# Nanobody variants against a DUF3408 domain-containing protein

The target was a DUF3408 domain-containing protein from Bacteroidales.

Target sequence: MSANVCREYPTPKRISAKIRRGTLEAYKQAFLVPAKLTDRRAVYLSRETQERADFVVRRLGDRDANLSSFVEHIVRAHLEDYAEEIEEWRNL

Starting nanobody, numbered sequentially along the chain: QGQLVESGGGLVQPGGSLRLSCADAGDNIVFSLMAWYRQAPGKERELVARIGFLGKPRYADFVKGRFTISRDNAKSTLYLQMNSLKPEDTAMYYCARRDISFGPGRYDYWGQGTRVTVSA

Co-folded model of the target and the binder:
Amino acid sequence: MSANVCREYPTPKRISAKIRRGTLEAYKQAFLVPAKLTDRRAVYLSRETQERADFVVRRLGDRDANLSSFVEHIVRAHLEDYAEEIEEWRNL
Amino acid sequence: QGQLVESGGGLVQPGGSLRLSCADAGDNIVFSLMAWYRQAPGKERELVARIGFLGKPRYADFVKGRFTISRDNAKSTLYLQMNSLKPEDTAMYYCARRDISFGPGRYDYWGQGTRVTVSA
Repeated sequence: MSANVCREYPTPKRISAKIRRGTLEAYKQAFLVPAKLTDRRAVYLSRETQERADFVVRRLGDRDANLSSFVEHIVRAHLEDYAEEIEEWRNL
Repeated sequence: QGQLVESGGGLVQPGGSLRLSCADAGDNIVFSLMAWYRQAPGKERELVARIGFLGKPRYADFVKGRFTISRDNAKSTLYLQMNSLKPEDTAMYYCARRDISFGPGRYDYWGQGTRVTVSA
């Protein structure tokens, strides 16, 4: 059911530890660094989602990263990736 | 260290294909916003294709299905597969990169470019 759709790429039998550490570092620099949040507004996540996100921040985050910066970076990435589609949809 | 290097350009006949590559030495591009731009002589640099922070591809209208942007996690390399090439595709092709933590707006890193010539 989720076979081909859930697999992003046909990988070699094993990805090297060097590559996996590099990908982790890229993830941390993208999502788990501090962000300057001005004029902040509260939003609410389900308890399960918040606990899972907080676990990632505590485990992998930079000293100054927090749940808010993590969520901010994730939402920014989504909005950037879909910016032009959203503009198009707004004008439908 | 924050320097993008393109390769794979060359001379090709109309209808031919080329595969461009872009890598950042010593750095991982998996979660970066990456793009290919091109600049023909006397023209402004224009977007060809973009792959988003989460991997969503987008293409300029002139591409019309001929080009495919992709990123290989294992090699940390961005590709542009160019098929059905036309003389108007002749240009210098540049790789560009932006990381989400540096904020929106501009690409923070650019390569030196690789030349593509499509001769009739």

Every structure and binding outcome described here was computed, and none was measured.

Step 1. N28S+K56G changed two binder loops. Asn28 in CDR1 had rested against target Gly22 and Ala26, hydrogen bonding to the Gly22 backbone, while Lys56 in CDR2 had lain along target Asp81, Tyr82 and Glu85, forming a salt bridge with the last. The short version for this pair: binding was predicted to be worse. The variant could not be placed reliably on the target. Shorter side chains may have cost contacts at either site, and the starting design remained the running best.

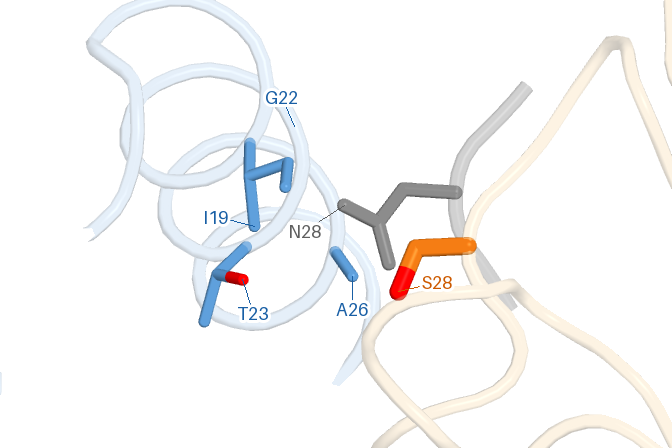
N28S beside target Ile19, Gly22, Thr23 and Ala26, with the old side chain gray, the new one orange and target residues blue. Throughout, dashed lines are the polar contacts of just the one model drawn; the description keeps to bonds found in a majority of the models.

Step 2. G52S added a side chain to a CDR2 glycine that had only grazed target Asp81. The computed verdict on G52S was reduced binding. No dependable binding geometry emerged, so I could only suspect that the site lacked room or needed glycine's backbone freedom.

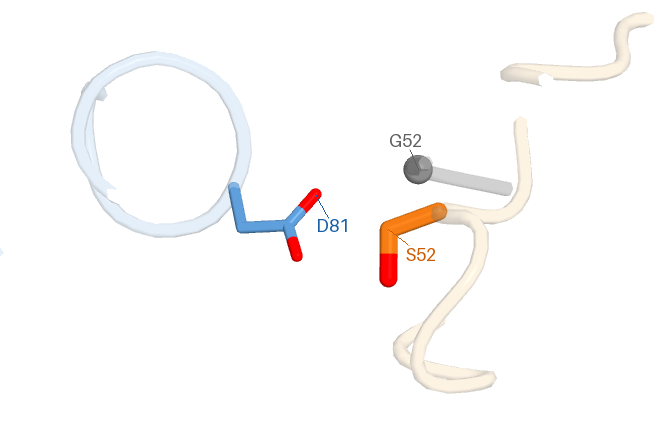
G52S beside target Asp81.

Step 3. F31I+G55A replaced binder Phe31 in CDR1, which had sat against target Ala26, Tyr27 and Phe31, and binder Gly55, which had brushed target Asp81. With these replacements made, binding was expected to be poorer. The model gave no trustworthy complex. Isoleucine may have covered the aromatic patch less well, or alanine may have strained the CDR2 turn.

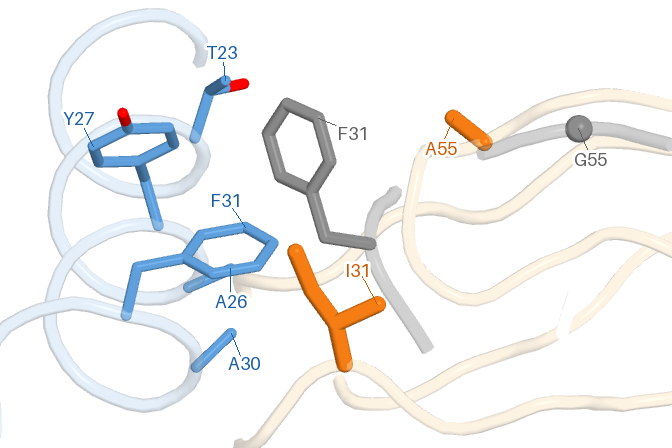
F31I+G55A with target Thr23, Ala26, Tyr27, Ala30 and Phe31.

Step 4. R58Y replaced a CDR2 arginine that had leaned on target Glu84 and formed a salt bridge with it. In short, predicted binding was better, and R58Y entered the running best. Tyr58 still lay against Glu84, while binder Lys56 lost its packing against target Glu85 but kept the salt bridge. Exposed ion pairs often gain little over hydration, so a less flexible ring may have served better here.

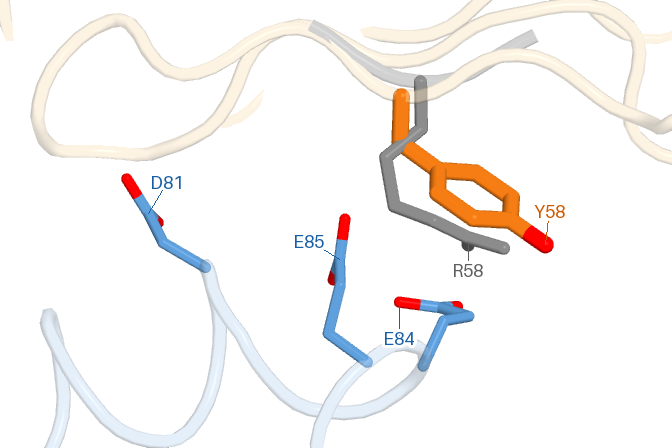
R58Y near target Asp81, Glu84 and Glu85.

Step 5. S101D+P104H altered CDR3, where Ser101 had made glancing contact with target Arg76, and Pro104 with target Glu80. The verdict was essentially unchanged predicted binding, and neither replacement was kept. Asp101 made a backbone hydrogen bond to Arg76, His104 found no lasting partner, and binder Tyr58 reached target Glu85. No salt bridge appeared between the new acid and Arg76, perhaps explaining the lack of benefit.

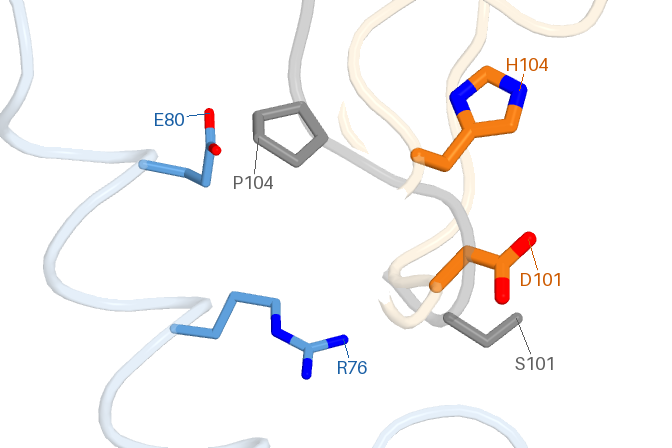
S101D+P104H with target Arg76 and Glu80.

Step 6. K56G+S101G removed the binder lysine that had lain across target Asp81 and Tyr82 and paired with Glu85, along with the serine near target Arg76. With both glycines in place, binding was predicted to be far poorer. The binder's position became uncertain. Losing the lysine's reach and charge was a plausible cause, although extra flexibility in either loop could also have contributed.

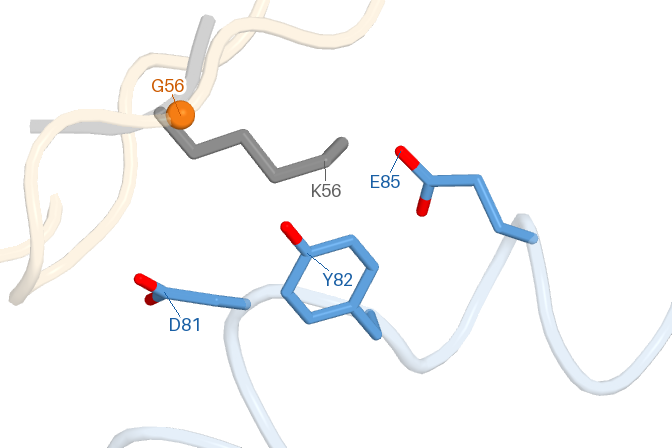
K56G beside target Asp81, Tyr82 and Glu85.

Step 7. V30A+I100L changed binder Val30, which had contacted target Thr23, and Ile100 in CDR3, which had nestled among target Ala30, His73, Arg76 and Ala77. The short version: modelled binding was better, and both replacements joined the running best. Ala30 of the binder only skimmed target Thr23 and Ala26, while Leu100 exchanged target Ala30 for Phe31 and kept its other neighbours. Binder Asn28, Leu54 and Lys56 gained packing against target Gly22, His78 and Glu85, respectively. The whole face seemed to seat more closely, though neither replacement could be credited alone.

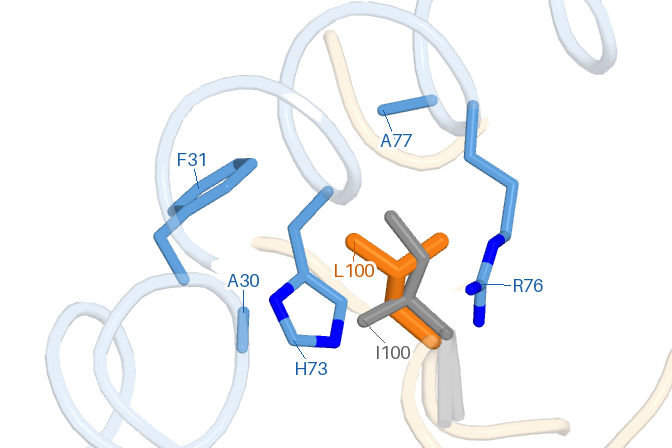
I100L among target Ala30, Phe31, His73, Arg76 and Ala77.

Step 8. F53S took away a CDR2 ring that had covered target Ala77 and Glu80, at a position whose backbone hydrogen bonded to target Asp81. The computed verdict was greatly reduced binding. Ser53 kept that bond and added another to Asp81, and binder Arg50 and Phe102 picked up contacts with target Glu80 and Arg76. However, binder Leu54, Lys56 and Leu100 lost packing against target His78, Glu85 and Phe31, respectively. The new contacts apparently could not replace a ring that buried surface and supported its neighbours.

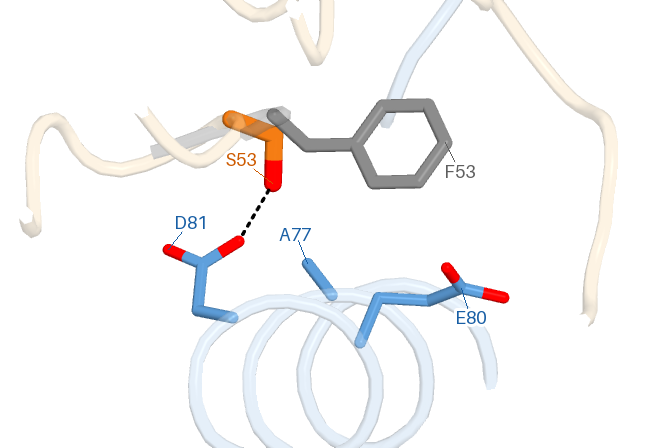
F53S with target Ala77, Glu80 and Asp81.

Step 9. N28M replaced the binder asparagine that had touched target Gly22 and Ala26 and hydrogen bonded to the Gly22 backbone. With methionine there, binding was expected to be comparable, so the running best kept Asn28. Met28 retained only the packing against Gly22, suggesting that the hydrogen bond was dispensable if a side chain still met this helix.

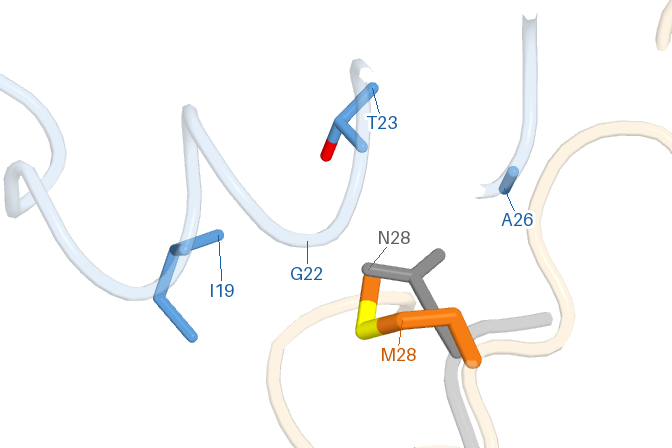
N28M near target Ile19, Gly22, Thr23 and Ala26.

Step 10. P104N exchanged the CDR3 proline that had just reached target Glu80. In brief, the prediction was no real change, and the proline stayed. Asn104 made no persistent target contact, and binder Asn28 lost its packing against target Gly22. Like the earlier histidine variant, this suggested that position 104 was peripheral.

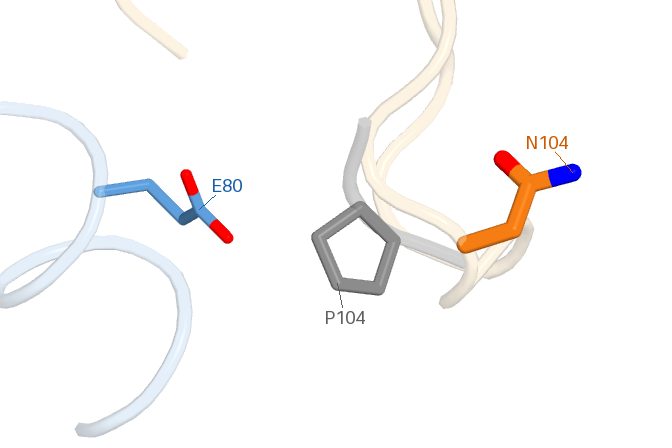
P104N beside target Glu80.

Step 11. L54M+Y58R changed binder Leu54, which had fitted among target Phe31, Ala77, His78 and Asp81, and returned Tyr58, beside target Glu84, to arginine. The verdict on the pair was reduced predicted binding. The binder shifted, and Met54 kept the backbone hydrogen bond to Asp81 but lost His78. Binder Asn28 lost its bond to target Gly22, and Lys56 its packing against target Glu85. Arg58 formed salt bridges with target Glu84, Glu85 and Glu88, yet these apparently did not compensate. That agreed with step 4, although methionine's share remained unknown.

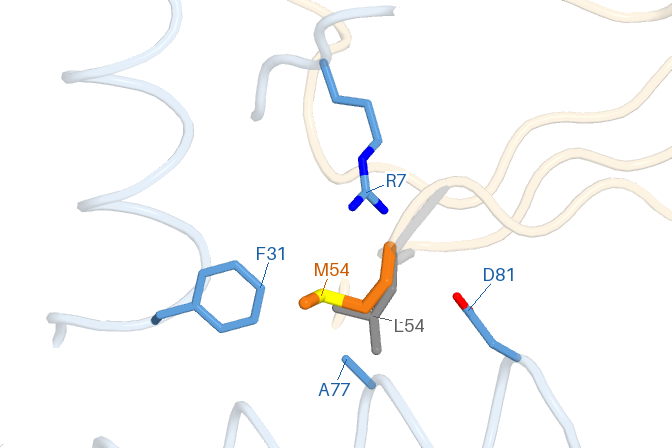
L54M with target Arg7, Phe31, Ala77 and Asp81, the old binder laid onto the new pose.

Step 12. R98N replaced the CDR3 arginine that had formed a salt bridge with target Glu80. With this replacement made, modelled binding was much poorer. Asn98 had no stable partner on the target, and binder Asn28 lost its hydrogen bond to target Gly22. Unlike the ion pair at position 58, this one appeared important, and a short neutral amide offered neither the reach nor the charge.

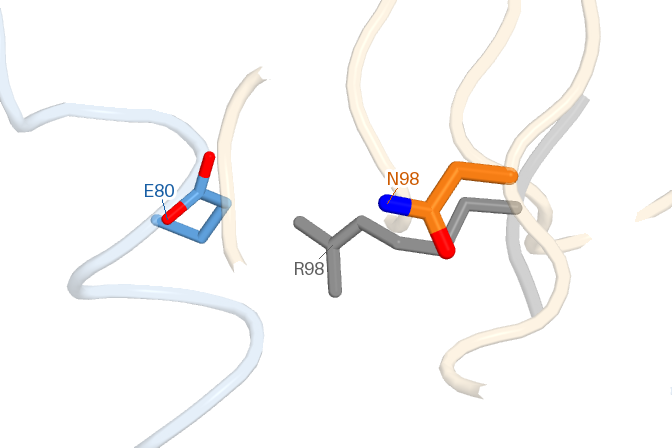
R98N beside target Glu80.

Step 13. F31H+L54V changed binder residues that had both met target Phe31. The binder's own Phe31 had also touched target Ala26 and Tyr27, and its Leu54 had touched target Ala77, His78 and Asp81. The short version: predicted binding was far worse. No convincing arrangement of the complex was found. A more polar ring and a shorter, beta-branched side chain probably fitted this largely hydrophobic surface poorly, but their effects could not be separated.

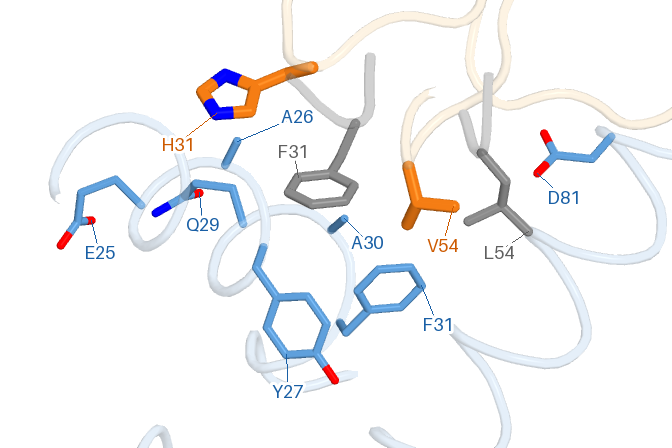
F31H+L54V with target residues including Ala26, Tyr27, Phe31 and Asp81.

Step 14. N28G removed the CDR1 side chain at target Gly22 and Ala26, where Asn28 had also hydrogen bonded to the Gly22 backbone. The computed verdict was weaker binding. Gly28 held no consistent contact with the target. Since methionine had been tolerated, the likely problem was lost packing or a looser loop, more than the missing amide.

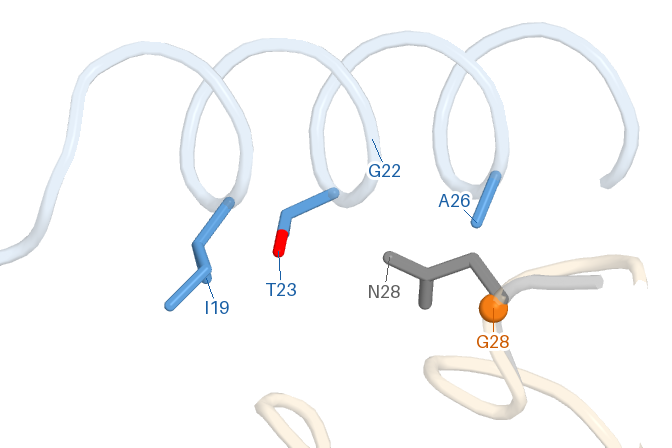
N28G near target Ile19, Gly22, Thr23 and Ala26.

Step 15. F102S+G103E changed CDR3 residues Phe102 and Gly103, neither of which had been in sustained contact with the target. With both made, binding was expected to be better, and they were carried into the running best. The new residues did not engage the target either, although binder Leu100 gained contact with target Ala30. Direct contacts did not explain the result; an effect on loop shape was possible.

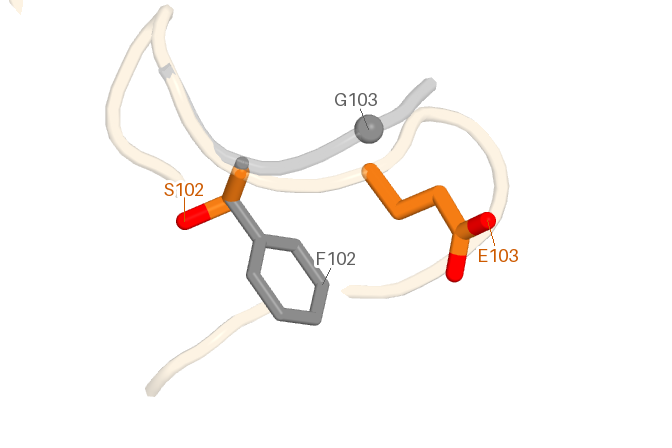
F102S+G103E, with no target residue near enough to be drawn.

Step 16. N28S+K56G repeated the first pair on the current running best, where binder Asn28 had rested on target Gly22 and Ala26, and binder Lys56 had spanned target Asp81, Tyr82 and its salt bridge partner Glu85. In short, computed binding was far worse. Ser28 only brushed target Gly22, Thr23 and Ala26, and Gly56 scarcely reached Asp81. A new hydrogen bond from binder Arg50 to the Asp81 backbone seemingly did not offset the losses in both loops.

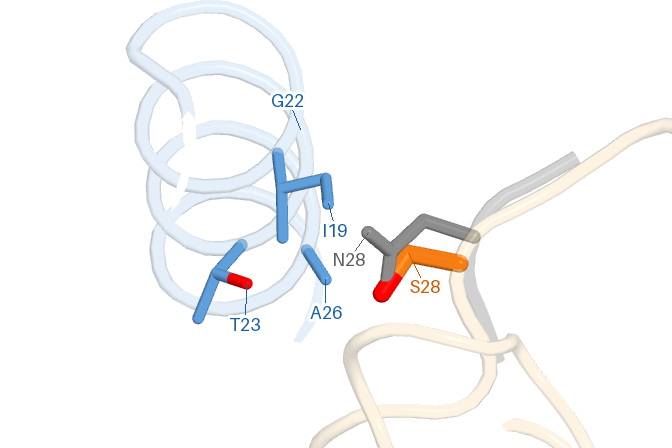
N28S with target Ile19, Gly22, Thr23 and Ala26.

Step 17. G52N+R98E replaced the binder glycine at the edge of target Asp81 and the arginine paired with target Glu80. The verdict was sharply reduced predicted binding. The binder could not be positioned with any certainty. Glu98 would be expected to repel Glu80, and Asn52 may have crowded CDR2. Both explanations fitted the earlier single replacements at these positions.

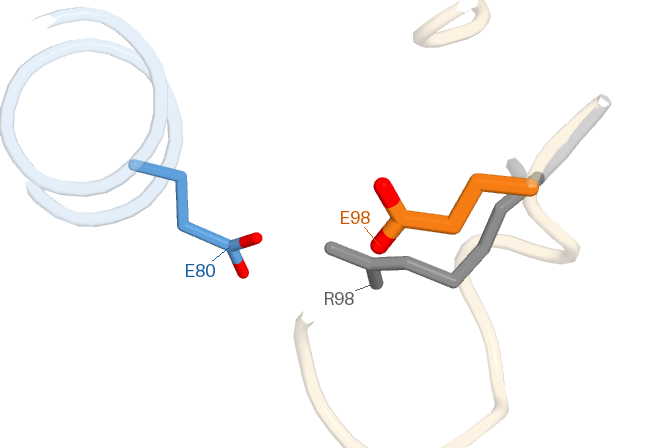
R98E beside target Glu80, the variant laid onto the earlier design's pose.

Step 18. S101Q lengthened a CDR3 serine that had lightly touched target Val33. With glutamine there, binding was predicted to be better, and this variant became the running best. Gln101 lay against Val33 and hydrogen bonded to target His73 and the backbone of target Ala30. Its extra length probably brought the amide to partners that serine could not reach.

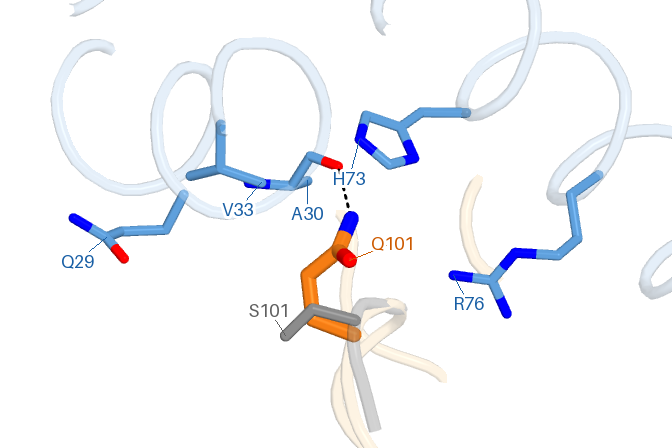
S101Q among target Gln29, Ala30, Val33, His73 and Arg76.

The best design overall carried V30A+R58Y+I100L+S101Q+F102S+G103E. Its predicted binding was far better than that of the starting design, and its interface was modelled with confidence.

Final sequence: QGQLVESGGGLVQPGGSLRLSCADAGDNIAFSLMAWYRQAPGKERELVARIGFLGKPYYADFVKGRFTISRDNAKSTLYLQMNSLKPEDTAMYYCARRDLQSEPGRYDYWGQGTRVTVSA

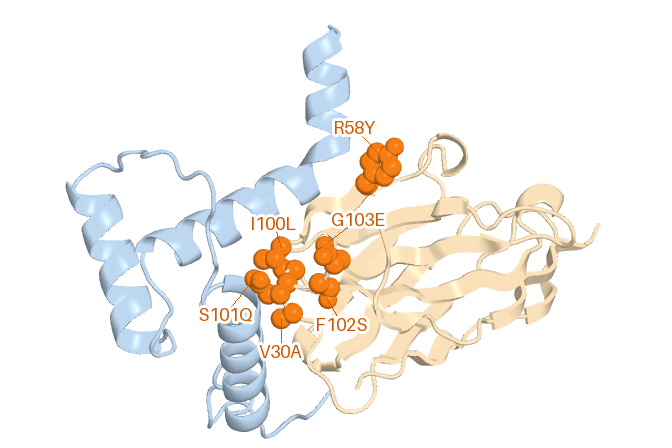
The whole final complex, with the target pale blue, the binder pale orange and side chains that differ from the start as orange spheres.

The predictions favored a binder that laid hydrophobic side chains across the target's helices: Phe31 against target Ala26, Tyr27 and Phe31, Phe53 over target Ala77 and Glu80, and leucines at 54 and 100 meeting target Phe31 and Ala77. Of these, only Phe53 was tested alone. Along the acidic helix they favored long, positively charged side chains, with binder Arg98 at target Glu80 and binder Lys56 at target Glu85, although the lysine's evidence came from paired replacements. More positive charge was not always preferred, since tyrosine outperformed arginine at binder position 58.

Elsewhere on the binder, the predictions favored a long hydrogen-bonding glutamine at 101, a side chain able to reach the target at 28, and glycine at 52. Ser102 and Glu103 were favored as a pair, while position 104 appeared tolerant. They argued against making the central hydrophobic residues smaller or more polar, removing or reversing the charge at 98, and cutting contact residues back to glycine.